# Mutating a nanobody against the FAD assembly factor SdhE

The starting design is a 125-residue nanobody (VHH) that sits against bacterial SdhE mainly through its CDR2. All the complexes here are computer models, and the binding outcomes are predictions drawn from them, not measurements.

Target: MTTEAELNRLKWQCRRGMLELDLFLQNFLEGSYNKLPQKDQGLFAELLSNTDQDLYAWLTGQEEPSNEAFKRMVKLIRQQPKTIF

Starting nanobody: DVQLVESGGGLVQPGGSLRLSCAASGRTISTYVMGWFRQAPGKAREFVVAITPLGFIVDAVSLEGRFTISRDNAKNTVYLQINSLRPEDTAVYYCASSETLRTYAITNPSEYDYWGQGTLVTVSS

Modelled complex:
Amino acid sequence: MTTEAELNRLKWQCRRGMLELDLFLQNFLEGSYNKLPQKDQGLFAELLSNTDQDLYAWLTGQEEPSNEAFKRMVKLIRQQPKTIF
Amino acid sequence: DVQLVESGGGLVQPGGSLRLSCAASGRTISTYVMGWFRQAPGKAREFVVAITPLGFIVDAVSLEGRFTISRDNAKNTVYLQINSLRPEDTAVYYCASSETLRTYAITNPSEYDYWGQGTLVTVSS
């Protein structure tokens, strides 16, 4: 179960300062994160520990993570709809 | 530089629909954030909707999804579909673009580099 404090921490970690990187992460957090099994919620939180450069390259499709779990998580984030309210 | 020209404004009845166009020239818009803003007389410019190069669409929540942006890169043109028009939607609608928009700036008109002249939409009361 994600607490309010944990969700607020994740919201801060999703603010990287790059427009489309922030949109990928914030859109996923708001639209998909709560629907994930706890294991995958933890994996998303762990993914946020990577550098902005790596995350941007992965989410835009320029590179793939070498970590197989991160590769799967990045695929999930990239597959979401891009409409944001 | 990018030149933006809006068209498609006019007089429409409440509940009606209108499609605005923003034709760009000078450079291709595929790498730009493209946005629509509006300004009623005596009011500040208000964010309506934007589309990013990767296809993210950011809507103004207060407009309840009645405004839909689309982009045709082959025609170097963006569109604004306005549905369920209300008298309070009466405004000059502006197309704007930015190549270098930063985080949290997409709704801020001062962050857009290029602007069209605007096209007037009047919704009769």
């Amino acid at each position: 179960m994600t607490t309010e404090a944990e969700l607020n921490r994740l919201k801060w970690q999703c603010r990287r300062g790059m427009l489309e990187l922030d949109l990928f992460l914030q859109n996923f957090l708001e639209g998909s994160y709560n629907k994930l099994p706890q294991k995958d919620q933890g994996l998303f939180a762990e993914l946020l520990s990577n550098t902005d450069q790596d995350l941007y390259a992965w989410l835009t499709g320029q590179e793939e993570p070498s970590n197989e779990a991160f590769k799967r998580m990045v695929k999930l984030i990239r597959q979401q709809p891009k409409t944001i309210f | 530089d990018v030149q933006l020209v809006e068209s498609g404004g006019g007089l429409v009845q409440p509940g009606g629909s209108l499609r605005l166009s923003c034709a760009a020239s000078g450079r291709t818009i595929s790498t730009y954030v493209m946005g629509w803003f509006r300004q009623a007389p005596g009011k500040a410019r208000e964010f309506v909707v934007a589309i990013t190069p990767l296809g993210f669409i950011v809507d103004a929540v207060s407009l309840e999804g009645r405004f839909t942006i689309s982009r045709d890169n082959a025609k170097n043109t963006v569109y604004l579909q306005i549905n369920s028009l209300r008298p309070e939607d009466t405004a000059v609608y502006y197309c704007a673009s930015s190549e270098t928009l930063r985080t949290y700036a997409i709704t801020n008109p001062s962050e857009y580099d290029y602007w069209g002249q605007g096209t007037l939409v009047t919704v009769s009361s």

Numbering is sequential along each chain and follows no antibody scheme. The binder's Thr52, Pro53 and Leu54 gather around target Glu20, which hydrogen-bonds to Thr52 and to the Leu54 backbone. Leu54 also meets target Phe24 and Thr60, while binder Phe56 lies against target Leu23, Phe24, Lys82 and Ile84.

Further along, the chains pair backbone to backbone at the target's C-terminal tail: binder Ile57 with target Lys82 and Ile84, and binder Asp59 with Ile84. The framework's Val61 rests on target Phe85. Each variant is built from and compared with the best design so far, which I call the template.

## T52E/F56A/V58I

If we introduce T52E/F56A/V58I, we see much looser predicted binding. The variant has no reliable placement, so we can only reason from the old contacts. Glutamate at binder position 52 would put a negative charge beside target Glu20, and alanine at 56 removes the ring that covers target Leu23 and Phe24. Either could hurt, and neither can be separated from V58I.

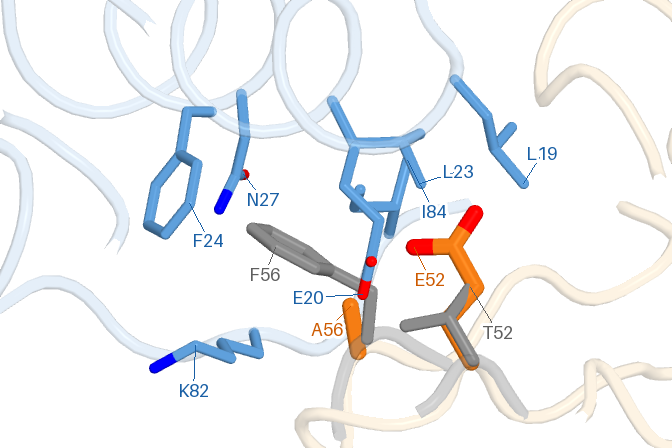
F56A and T52E laid onto the template's pose near target Glu20, Leu23 and Phe24, with old side chains gray, new ones orange and target residues blue. Throughout, dashed lines are the polar contacts of just the one model drawn; only those that persist from model to model count as bonds in the text.

## R102H

Set against the template, R102H is predicted to bind about equally well. In CDR3, Arg102 only grazes target Leu19, whereas histidine hydrogen-bonds to the backbone of target Gly17. The new bond brings no evident benefit, perhaps because it replaces bonds to water, and the template keeps arginine.

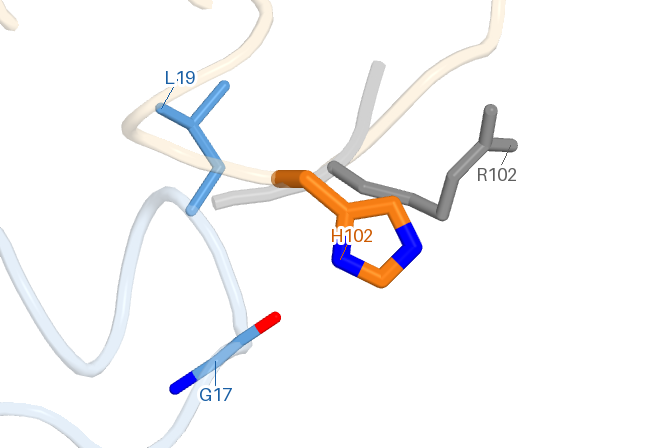
R102H beside target Gly17 and Leu19.

## F56L/Y104F

For F56L/Y104F, the computed outcome is strongly negative for binding. No dependable complex emerges. Leucine is hydrophobic but lacks the broad, flat face that binder Phe56 offers to target Leu23, Phe24, Lys82 and Ile84. Binder Tyr104 only brushes target Arg15, so I suspect position 56, though this pair cannot establish that.

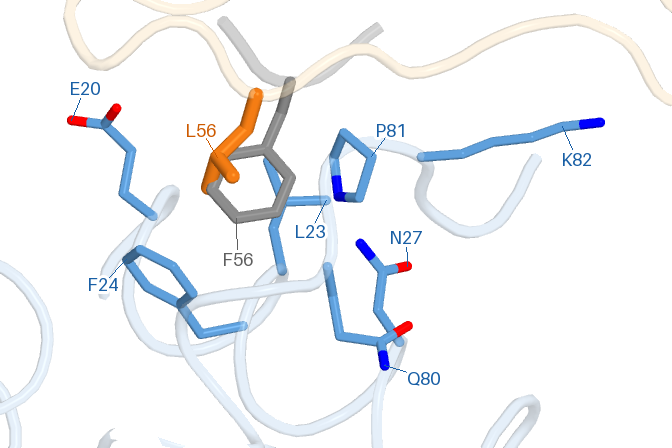
F56L among target residues including Leu23, Phe24 and Lys82.

## L54R/G55W

With L54R/G55W, we can expect far weaker binding. The model finds no convincing way to seat this variant. Arginine brings a charge to where binder Leu54 lies against target Glu20, Phe24 and Thr60. Tryptophan adds bulk where binder Gly55 skims target Glu20 and Lys82, and it gives up glycine's backbone freedom. Either might upset the loop's fit.

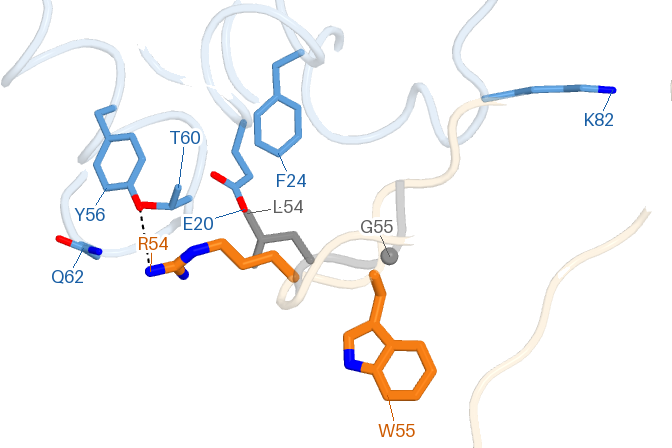
L54R and G55W near target Glu20, Phe24, Thr60 and Lys82.

## I57Y

Compared with the template, I57Y is predicted to bind better. Tyrosine keeps the backbone hydrogen bonds to target Lys82 and Ile84, which need no particular side chain. Meanwhile, binder Asp59 loses its bond to target Ile84, and binder Val61 leaves target Phe85. These contacts do not explain the gain. I57Y becomes the template.

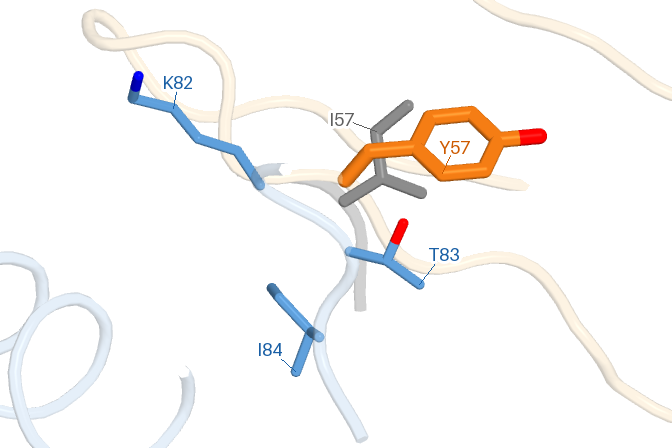
I57Y alongside target Lys82, Thr83 and Ile84.

## Y57L/V58I/D59Y

Computed against this template, Y57L/V58I/D59Y comes out positive for binding. Binder Leu57 preserves the backbone pairing, and Ile58 trades valine's packing against target Ile84 for light contact with Leu23 and Ile84.

The most visible change is at binder position 59. Aspartate has no persistent partner in the template, while tyrosine lies against target Thr83 and Phe85 and restores the backbone bond to Ile84. A ring covering the tail plausibly steadies that pairing, although its contribution is not isolated. All three mutations carry forward.

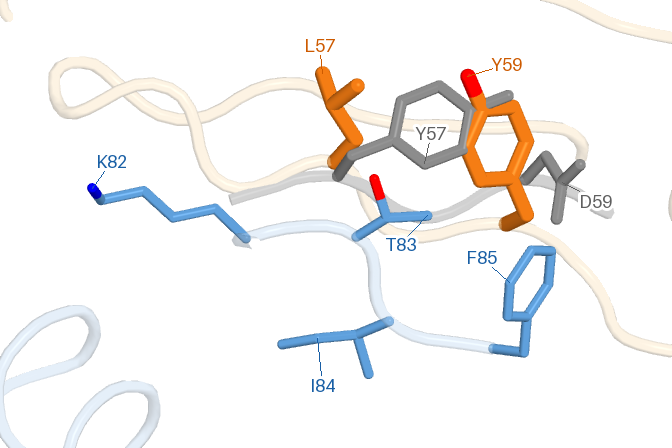
Y57L and D59Y along target Lys82, Thr83, Ile84 and Phe85.

## V33G/T103G

Introduce V33G/T103G, and modelled binding becomes much looser. In CDR1, position 33 loses its faint contact with target Leu19. In CDR3, Thr103 sits against that same leucine, but glycine only grazes it and target Gly17. Binder Phe56 also leaves target Glu20.

New contacts, from binder Val61 to target Phe85 and between the backbones of binder Leu101 and target Leu19, do not compensate. The glycines may cost both packing and loop rigidity.

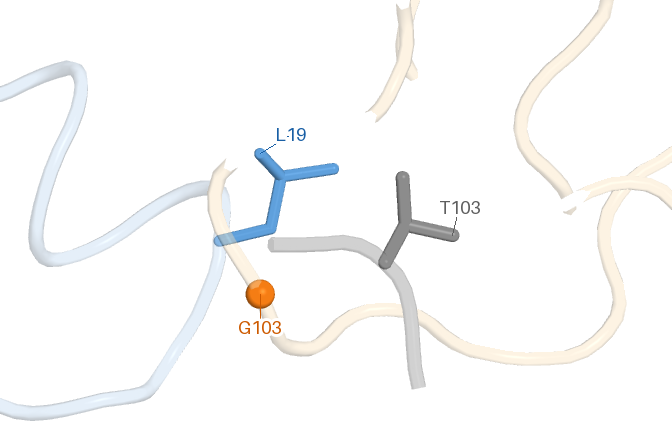
T103G next to target Leu19.

## L57E

When L57E is weighed against the template, its predicted binding is about equivalent. Even glutamate maintains the backbone bonds to target Lys82 and Ile84, suggesting that the main chain does most of the work here. Elsewhere, binder Ile58 settles against target Leu23, while binder Phe56 loses packing with target Glu20 and Ile84, as does binder Thr103 with target Leu19. Leu57 stays.

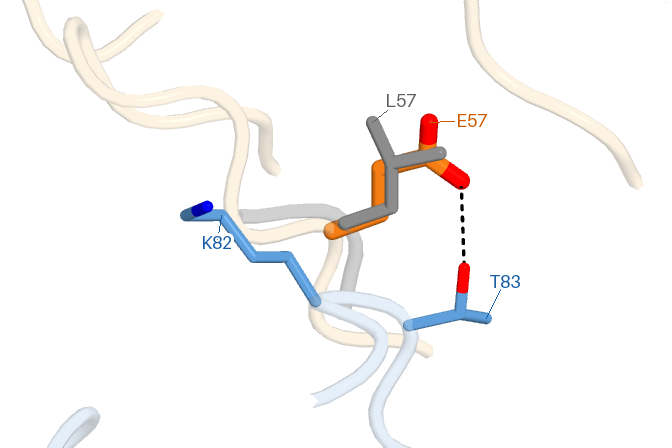
L57E beside target Lys82 and Thr83.

## I58V/T107D

The computed result for I58V/T107D is positive for binding. Restoring the binder's original valine brings back packing against target Ile84, which isoleucine only skims. Binder position 107 makes no lasting target contact as threonine or aspartate. A better fit at 58 is the simplest reading, but an indirect effect of the CDR3 charge remains possible. Both mutations enter the template.

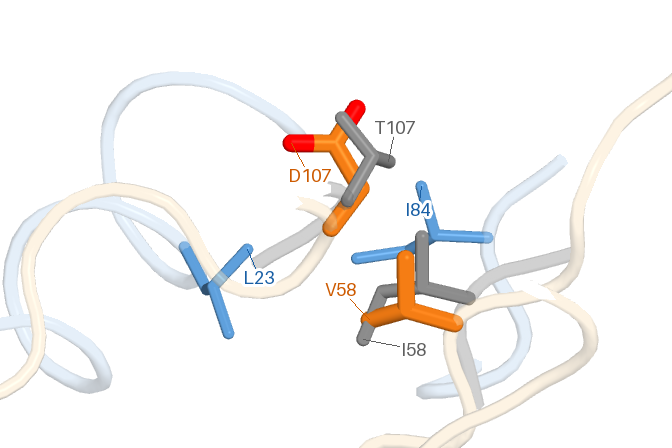
I58V and T107D, with target Leu23 and Ile84.

## L54K/F56I

If we make L54K/F56I, the prediction is much weaker binding. Lysine keeps the contacts with target Glu20 but loses Thr60, and isoleucine misses target Leu23 and Ile84, which phenylalanine reaches.

The nanobody also shifts. Its Leu57 loses the backbone pairing, and its Tyr59 leaves target Phe85 and bonds to the Lys82 backbone. Binder Phe47 and Thr52 pick up target Ile84 and Leu19, respectively, apparently a poor exchange for the original alignment along the tail.

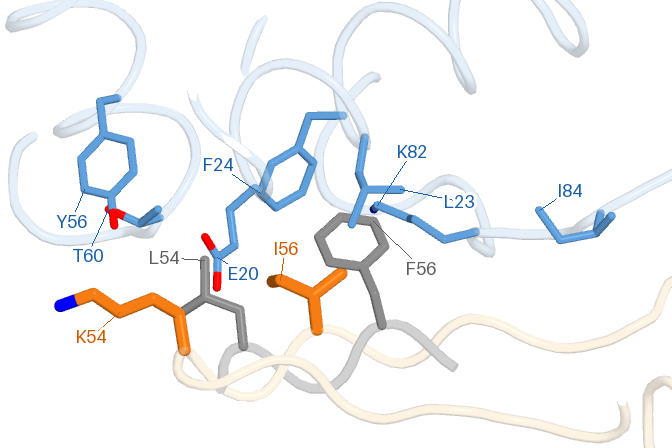
F56I and L54K with target Glu20, Leu23, Phe24, Thr60 and Ile84.

## V58T

Next to the template, V58T is predicted to bind far worse. Valine sits against target Ile84, whereas threonine hardly reaches it. The two have nearly the same shape, with a hydroxyl replacing a methyl, so polarity is the likely problem. A hydroxyl gives up favorable bonds to water when it faces a hydrocarbon side chain.

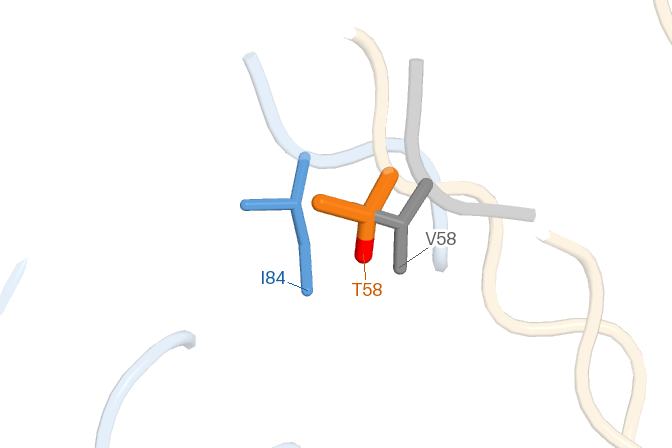
V58T beside target Ile84.

## F56V

Computing F56V gives a strongly negative outcome for binding. The variant cannot be placed with confidence. In the template, binder Phe56 spans the target's helical Glu20, Leu23 and Phe24 and its tail residues Lys82 and Ile84. Valine is probably too short to bridge these surfaces.

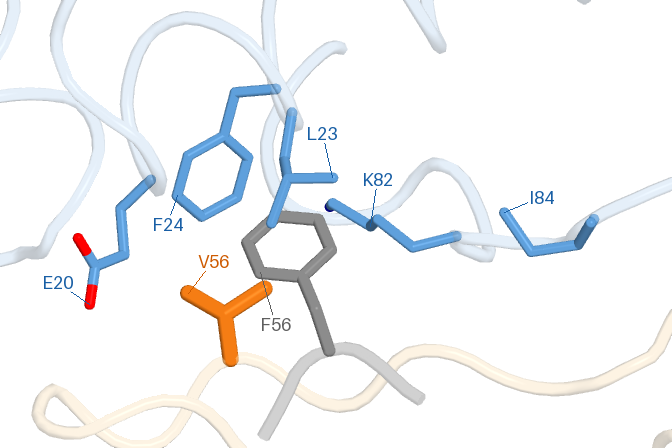
F56V amid target Glu20, Leu23, Phe24, Lys82 and Ile84.

## F56L

Put in F56L alone, and we see far looser predicted binding. Again there is no trustworthy pose, although leucine is longer than valine. F56L is thus damaging in this template without its earlier companion, Y104F. Hydrophobicity alone seems insufficient, and the site appears to need phenylalanine's reach or flat shape.

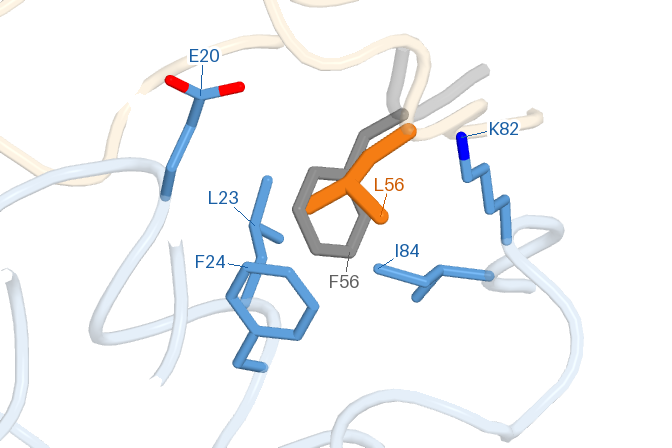
F56L with target Glu20, Leu23, Phe24, Lys82 and Ile84.

## F56V/Y59R/I106T

Judged against the template, F56V/Y59R/I106T has far worse predicted binding. It yields no reliable complex. Besides shrinking binder Phe56, it replaces the ring on target Thr83 and Phe85 with a charged chain, and swaps the isoleucine on target Leu19 for a smaller, polar residue. F56V is already very damaging alone, so we learn little about the other two.

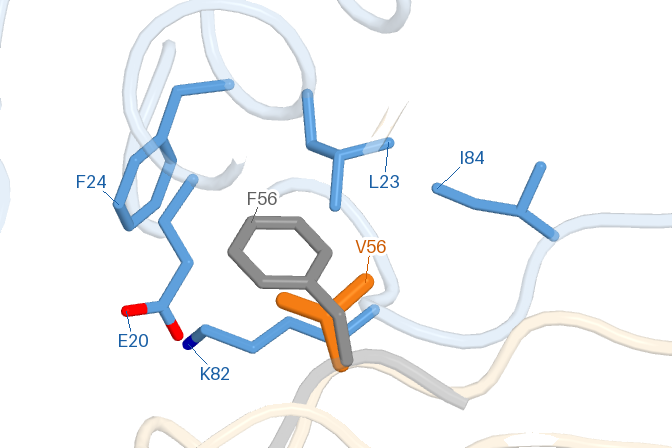
F56V laid onto the template's pose near target Leu23, Phe24, Lys82 and Ile84.

## L54R

For L54R alone, the computed effect on binding is strongly negative. Arginine forms a salt bridge with target Glu20, but leucine's backbone hydrogen bond to that residue and its contact with target Thr60 disappear.

The binder moves, bringing its Thr52 onto target Leu19 and taking its Phe56 from target Leu23 and Lys82 to Thr60 and Phe85. Binder Leu57 loses its backbone bond to target Lys82. The charge pair seems to come at the expense of the surrounding fit.

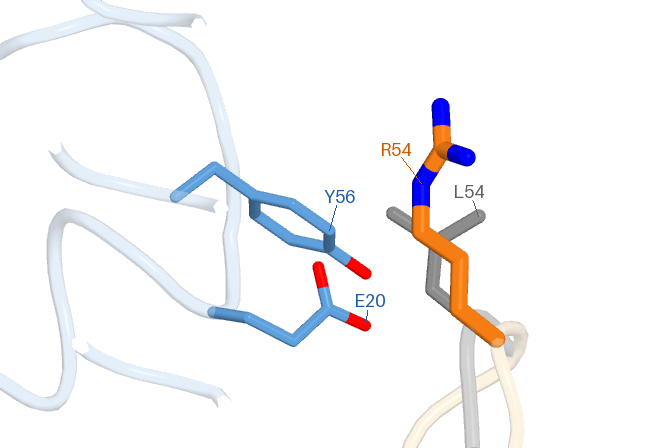
L54R near target Glu20 and Tyr56, with the old binder laid onto the new pose.

## L57I/T100S

If we introduce L57I/T100S, predicted binding holds roughly steady. Isoleucine retains the backbone pairing and adds contact with target Thr83. In CDR3, serine replaces threonine's packing against target Glu20 with a hydrogen bond. These conservative swaps look like an even trade overall, and neither is kept.

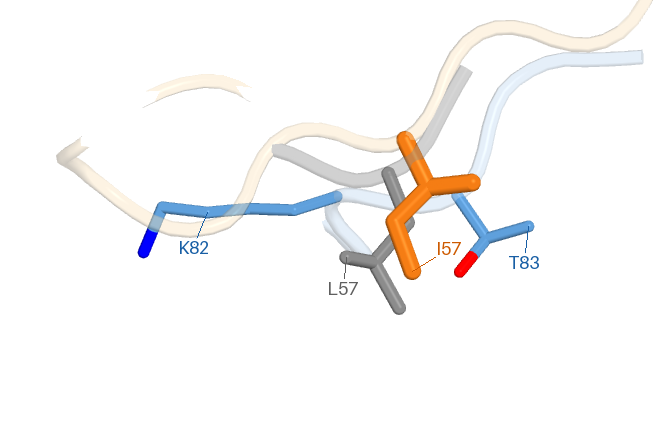
L57I next to target Lys82 and Thr83.

## Y59D/T103S/P109E

Compared with the template, Y59D/T103S/P109E is predicted to bind far worse. The model settles on no credible arrangement. Aspartate removes the ring from target Thr83 and Phe85, and serine trims the side chain resting on target Leu19. Binder Pro109 has no stable target contact, but replacing it could loosen CDR3. Asp59 is compatible with a defined pose in the starting design, so I would not blame it alone.

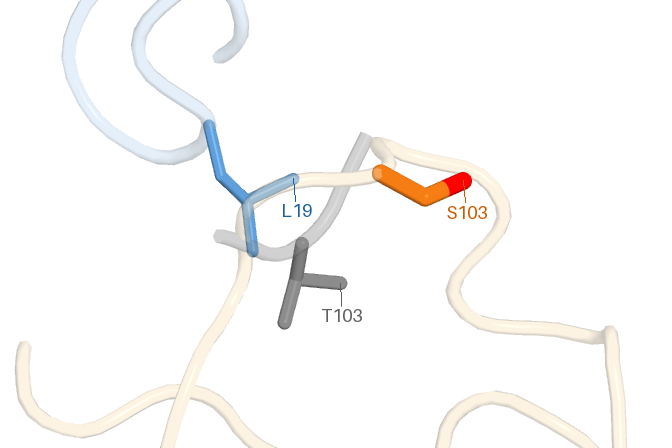
T103S beside target Leu19.

## The resulting design

The best design is the template reached with I58V/T107D. It differs from the start by I57L/D59Y/T107D, is predicted to bind far better, and has a confidently modelled interface.

Final nanobody: DVQLVESGGGLVQPGGSLRLSCAASGRTISTYVMGWFRQAPGKAREFVVAITPLGFLVYAVSLEGRFTISRDNAKNTVYLQINSLRPEDTAVYYCASSETLRTYAIDNPSEYDYWGQGTLVTVSS

CDR2 still provides the core, with framework Glu64 against target Phe85. From CDR3, Thr100 meets target Glu20, Thr103 and Ile106 rest on target Leu19, and Tyr104 hydrogen-bonds to target Arg15.

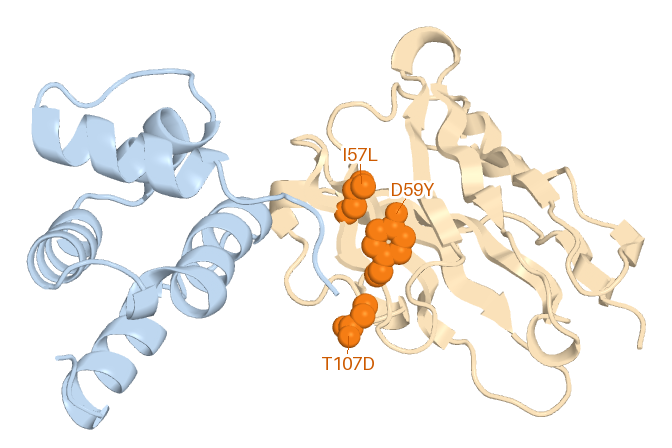
The final complex, with the target pale blue, the binder pale orange and side chains that differ from the start as orange spheres.

## What SdhE wants from a binder

The predictions favor a CDR2 that links the target's helical patch at Glu20, Leu23 and Phe24 to its C-terminal tail. Single mutations give the clearest evidence for three binder residues: aromatic Phe56 bridging those surfaces, nonpolar Val58 against target Ile84, and uncharged Leu54 beside target Glu20 and Thr60.

Binder position 57 pairs through its backbone and accepts varied side chains. Tyr59 on the tail, a small hydrogen-bonding Thr52, CDR3 packing against target Leu19 and Asp107 all belong to the favored design, but their support comes from combined mutations.

The models argue against smaller aliphatic residues at binder position 56, a polar one at 58 and long, positively charged ones at 54. They also disfavor glycines at 33 and 103 together. A new salt bridge or hydrogen bond is not expected to help if it comes with a shift that breaks the backbone pairing along the target's tail.